Designing a minibinder for a bacterial CRM domain

How can a small helical protein hold on to a surface crowded with positive charge? This site on a bacterial CRM domain-containing protein is rich in arginine and lysine, whose long, flexible side chains are already well served by water. A binder has to offer enough in return for displacing that water.

The target sequence is: MDGLSPIERRKLKARAHALDPIIHLGEKGLTAAVIAEVDRALGAHELIKVRAGGLERHAREAALAEICARLDAQPVQHIGKVLVVYRKKPENS

The starting minibinder, 64 residues long, is: NNITRRERRRFRRIYRRIYREARRQGLYLDAEEVRLDFQYLMKHEDAEEVQKYLDDFVRKYLLQ

A model of the two together, with the target as the first chain:
Amino acid sequence: MDGLSPIERRKLKARAHALDPIIHLGEKGLTAAVIAEVDRALGAHELIKVRAGGLERHAREAALAEICARLDAQPVQHIGKVLVVYRKKPENS
Amino acid sequence: NNITRRERRRFRRIYRRIYREARRQGLYLDAEEVRLDFQYLMKHEDAEEVQKYLDDFVRKYLLQ
């Protein structure tokens, strides 16, 4: 599945600006419990921020990629220590 | 965050220079998107993260 179009990503970035991170990664990164929490949050909110302050930049980028691969989600942005992740809910508007 | 007042001035000056150069080259920029990203970093992240953002911005837009 290809990713977000440039226009879609810009709109999501704008929406994300007002959000606070609701999930925080510790030094252990993406545990099973964290993945389940991210999955639930994406189901409830579609667009979320995950703060990965315990990881160095390379590890934060890897975590973003893993979240998206494992949960069929789209990467929106990696800015500072925050990962912005999107997964559209099924056709319910 | 640990960004000093002097560092903030330096980062803002660098940011404005890169932004002007990107516009001069005719590159597409959403001015509000870029400004909001920079403002977020200046408020909430340390100097290392701000510098990394600016370095990436330079690589993307400074061609000459």

All structures and binding outcomes here are computed, so experiments might tell a different story. Each round makes one or two replacements in the template, meaning the best binder so far.

What happens with E49D, which shortens an acidic side chain in the binder's third helix? Predicted binding is stronger, and the variant becomes the template. Glu49 forms salt bridges with target Arg57 and Arg60, whereas Asp49 pairs with target Arg60 and Lys81. Both rest against target Gly80. The charge is unchanged, so the shorter reach probably places it more favorably.

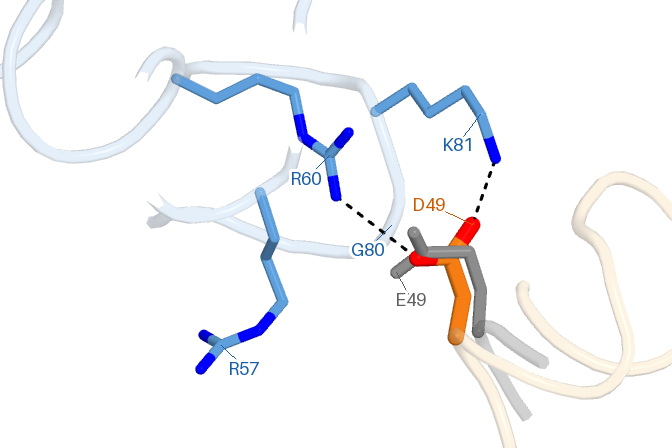
E49D, with the old side chain in gray, the new one in orange, and target Arg57, Arg60, Gly80 and Lys81 in blue. These views use one predicted model apiece and draw its polar contacts as dashes; only those that persist from model to model count as bonds in the text.

How do two aromatic replacements, L41F and E45Y, fare together? The variant underperforms badly in silico. In the template, Leu41 of the second helix lies against target Ile79. The binder's loop residue Glu45 forms salt bridges with target Arg51 and Lys81 and hydrogen-bonds to that lysine's backbone. With both replaced, the binder has no reliably predicted position.

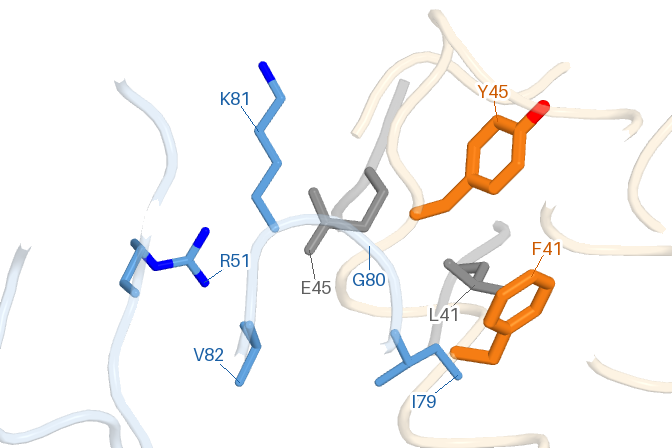
L41F and E45Y near target Arg51, Ile79, Gly80, Lys81 and Val82.

What does E45Y do alone? Predicted binding is far weaker, again without a dependable pose. This replacement is therefore damaging even with Leu41 intact, plausibly because a bulky, neutral ring cannot stand in for a carboxylate beside target Arg51 and Lys81.

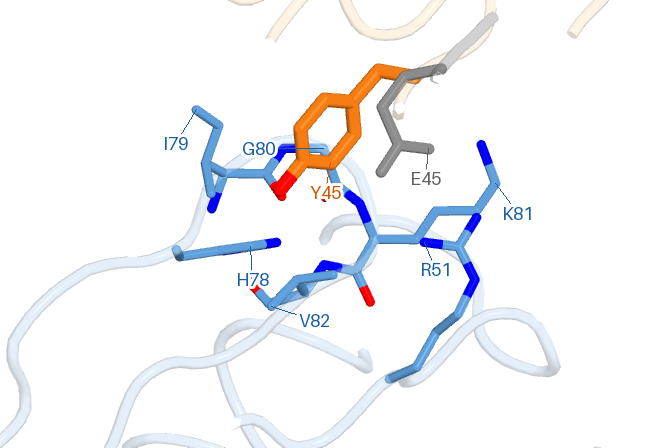
E45Y laid onto the template's pose, near target Arg51, Gly80 and Lys81.

How does the binder respond to L41W? It falls far behind the template in silico. Leu41's contact with target Ile79 gives way to an uncertain arrangement of the whole complex. Tryptophan is also hydrophobic, so its size or shape may be the difficulty.

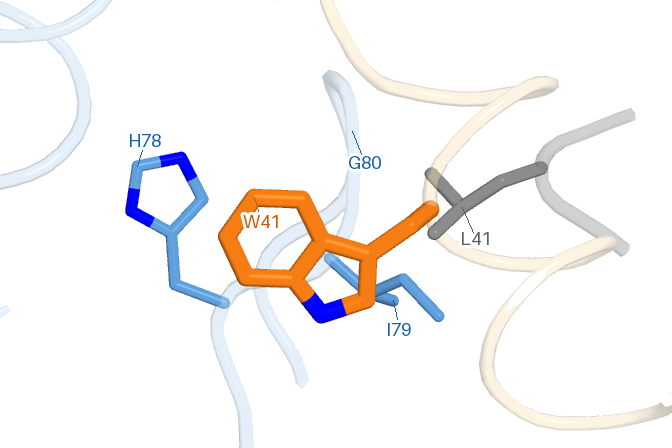
L41W laid onto the template's pose, beside target His78, Ile79 and Gly80.

What follows when E45K reverses a charge in the loop? Predicted binding weakens sharply, and no clear binding mode emerges. Lysine would bring a positive charge to the spot where Glu45 pairs with target Arg51 and Lys81, likely turning attraction into repulsion.

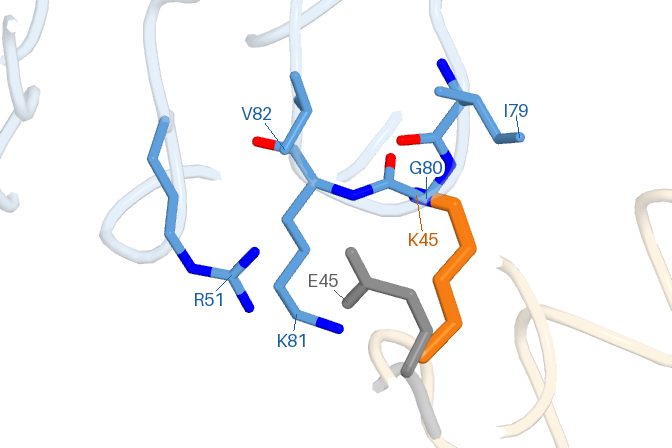
E45K laid onto the template's pose, with target Arg51, Gly80 and Lys81.

And E45Q, which exchanges the acid for its amide? This also underperforms by a wide margin in silico, leaving the binder's placement unresolved. Glutamine has nearly the shape of glutamate and can hydrogen-bond, but it cannot form salt bridges. Together with the tyrosine and lysine results, this suggests that binder position 45 needs the negative charge itself.

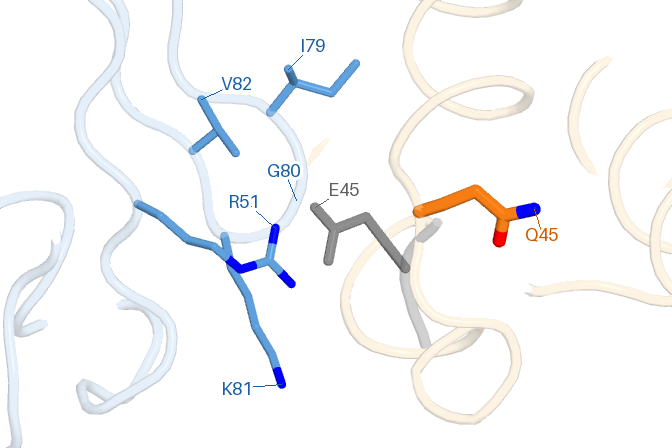
E45Q among target Arg51, Ile79, Gly80, Lys81 and Val82.

What comes of pairing Y40I with D46Y? The result is much weaker predicted binding. The template's Tyr40, in the second helix, hydrogen-bonds to target Arg51 and leans on target Ile79, while its loop residue Asp46 pairs with target Lys81. The variant yields no trustworthy pose. Losing either the tyrosine or the acid could be responsible, and this round cannot separate them.

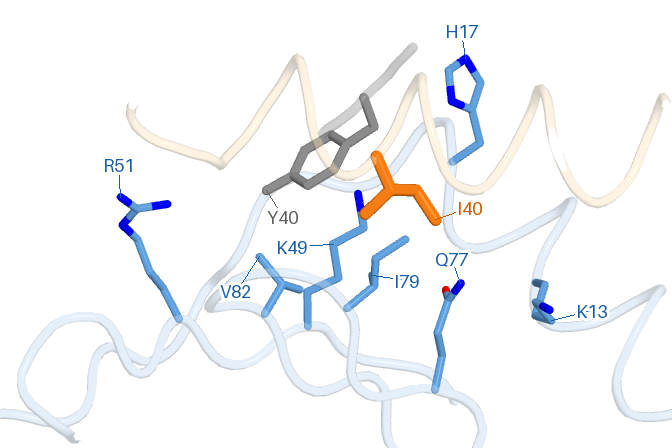
Y40I with nearby target residues, including Arg51, Gln77 and Ile79.

What is the effect of D30E, which lengthens an acid in the second helix? It outperforms the template in silico and is carried forward. Asp30 and Glu30 each form a salt bridge with target Arg10, so the contacts alone do not explain the gain. The extra methylene may let the pair meet more comfortably.

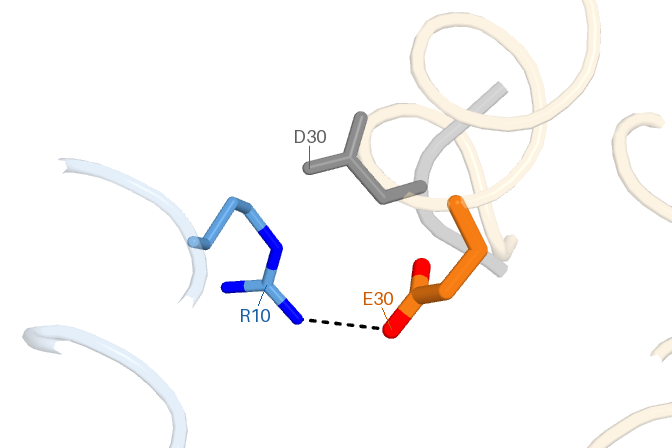
D30E beside target Arg10.

How do D37H and L41Q, both in the second helix, compare with this template? Predicted binding is far weaker, and the binder cannot be placed with confidence. In the template, Asp37 hydrogen-bonds to target Gln77 and joins Leu41 against target Ile79. The variant gives up an acid and a hydrophobic side chain at once, and either loss could matter.

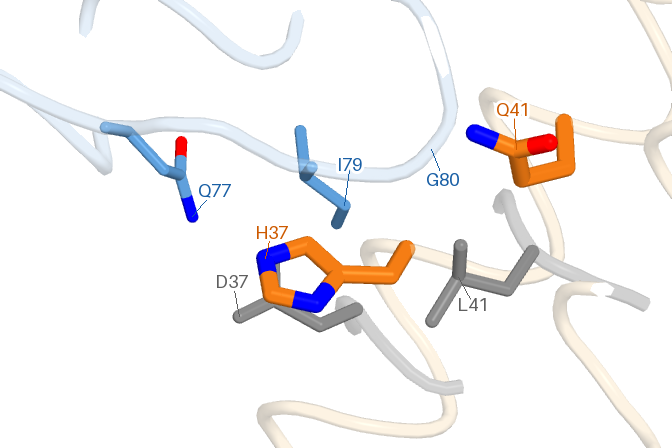
D37H and L41Q near target Gln77, Ile79 and Gly80.

What does D46N change in the loop? The design underperforms heavily in silico. Asp46 forms a salt bridge with target Lys81, which Asn46 only grazes. The bridge between binder Asp49 and target Arg60 also disappears, suggesting that this loop acid helps position its neighbors too.

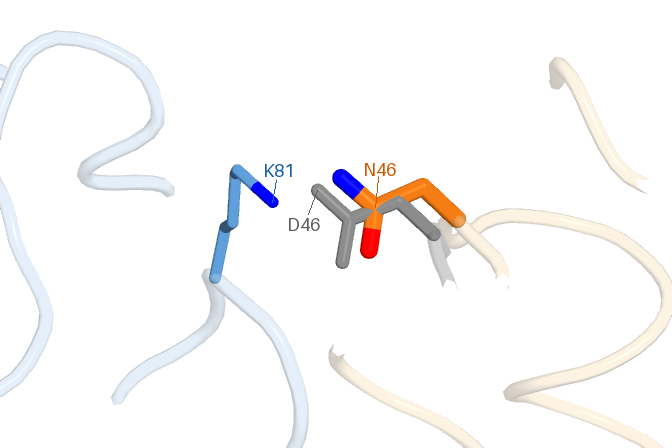
D46N beside target Lys81.

Where does combining L36Y with F57K lead? Predicted binding is stronger, and both replacements enter the template. In the second helix, Leu36 hardly reaches target His17, while Tyr36 settles against it. Binder Glu33 also gains packing against target Lys13. Position 57, in the binder's third helix, has no lasting target contact as either residue. The aromatic contact is a plausible source of the gain, but neither replacement is tested alone.

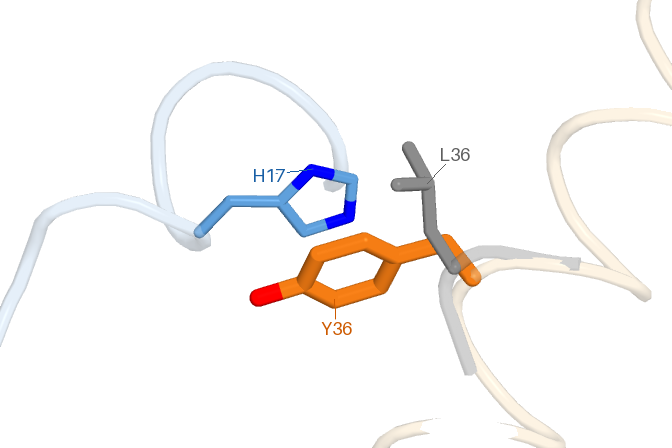
L36Y beside target His17.

Does trimming the second helix's Leu29 with L29A make a difference? Predicted binding is essentially unchanged, and the template keeps leucine. Leu29 lies against target Arg10, which Ala29 only brushes, so this contact appears to contribute little.

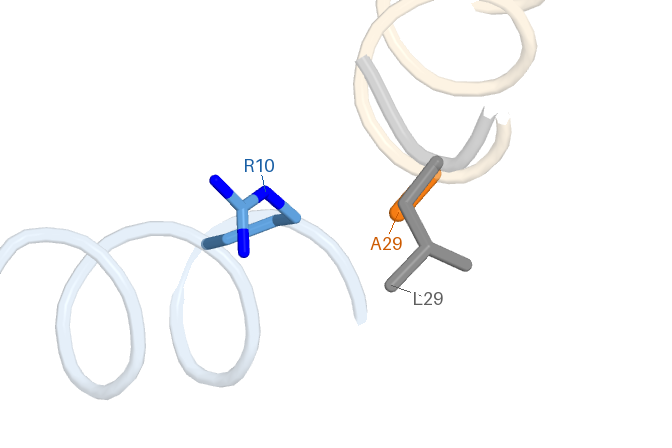
L29A beside target Arg10.

What about Y36H together with D49S? The pair greatly underperforms in silico. His36 still meets target His17, but Ser49 lacks the aspartate's salt bridges to target Arg60 and Lys81. Elsewhere, binder Glu33 trades packing on target Lys13 for packing and a salt bridge with target Arg10, and binder Glu45 loses its packing against target Lys81. The missing acid seems the likelier cause, though Y36H may contribute.

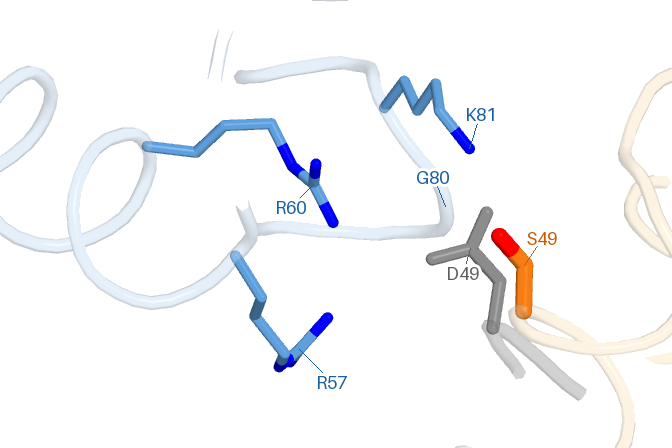
D49S near target Arg57, Arg60, Gly80 and Lys81.

How does the design take two tryptophans, L29W and D49W? Its predicted binding is much weaker, with no settled pose. Leu29's contact with target Arg10 looks dispensable, whereas Asp49 pairs with target Arg60 and Lys81. That points toward the loss of the acid, although tolerating alanine at binder position 29 does not imply room for tryptophan.

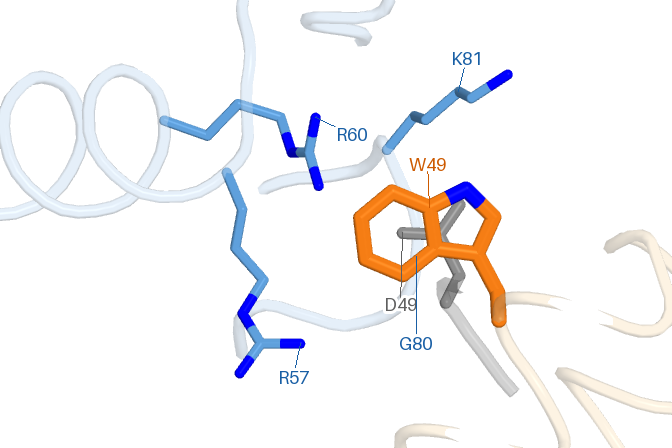
D49W near target Arg57, Arg60, Gly80 and Lys81.

What results from L41P? The variant trails the template by a long way in silico, and its docking is uncertain. Proline removes the leucine that meets target Ile79 and lacks the backbone NH needed for a helical hydrogen bond, so it may also distort the second helix.

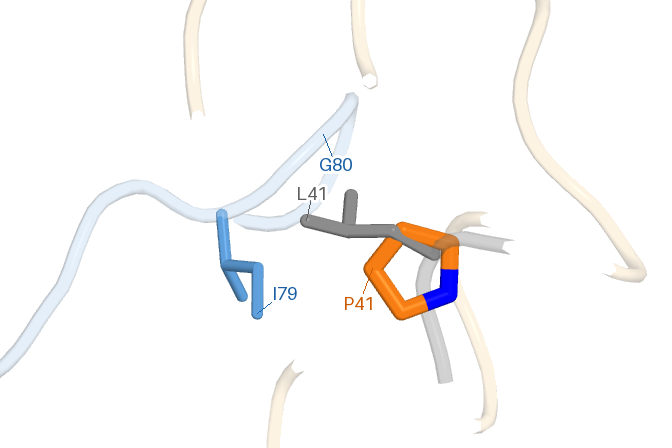
L41P laid onto the template's pose, beside target Ile79 and Gly80.

What if E33Q accompanies D49E, a return to the starting residue? Predicted binding becomes far weaker. In the second helix, Gln33 stays against target Lys13 but loses the salt bridge that Glu33 makes there. Glu49 again pairs with target Arg57 and Arg60, giving up target Lys81. The first round suggests that the reversal costs something, and the lost charge may add to it.

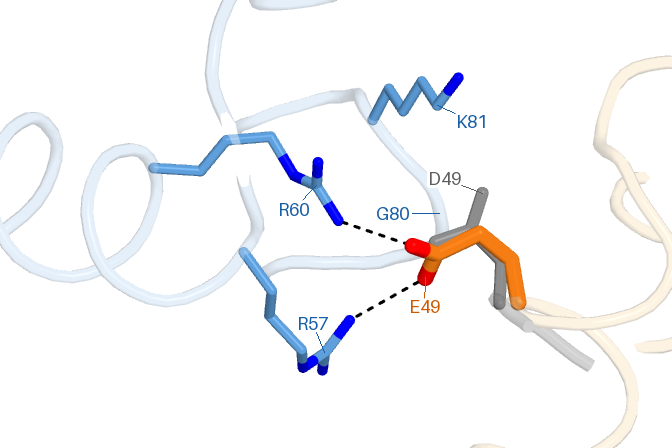
D49E near target Arg57, Arg60, Gly80 and Lys81.

How does E33W perform alone? It underperforms severely in silico. Glu33 both packs against and forms a salt bridge with target Lys13, whereas Trp33 lies against target Arg10. The new contact apparently cannot repay the loss of the old ones.

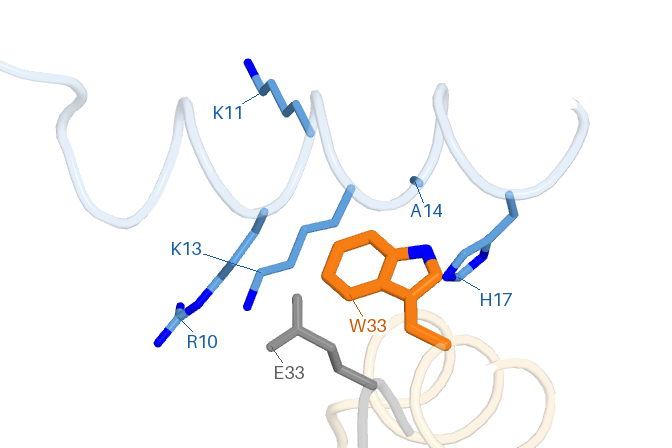
E33W with nearby target residues, including Arg10, Lys13 and His17.

The best design overall carries D30E, L36Y, E49D and F57K. Its predicted binding is far stronger than that of the starting design, and its interface is modelled with confidence.

Its sequence is: NNITRRERRRFRRIYRRIYREARRQGLYLEAEEVRYDFQYLMKHEDAEDVQKYLDDKVRKYLLQ

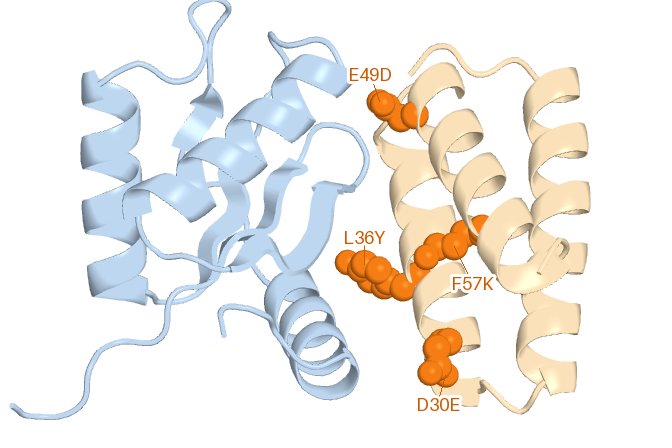
The final complex, with the target in pale blue, the binder in pale orange, and side chains that differ from the start as orange spheres.

For this target, the predictions favor well-placed acids around a small patch of packing contacts. The clearest cases are binder Glu45 and Asp46, which face target Arg51 and Lys81 respectively and cannot be exchanged even for their amides. Binder Glu33 also appears important opposite target Lys13. Length matters alongside charge: aspartate is preferred at binder position 49, by target Arg60 and Lys81, and glutamate at position 30, by target Arg10.

For packing, the predictions favor keeping binder Leu41 against target Ile79. Binder Asp37 and Tyr40 share that patch, and Tyr36 meets target His17, although the evidence for these three comes only from paired replacements. Binder position 29 accepts leucine or alanine. The changes to avoid, by these predictions, are neutralizing or reversing the interface acids, swapping them for large aromatics, and putting tryptophan or proline at binder position 41.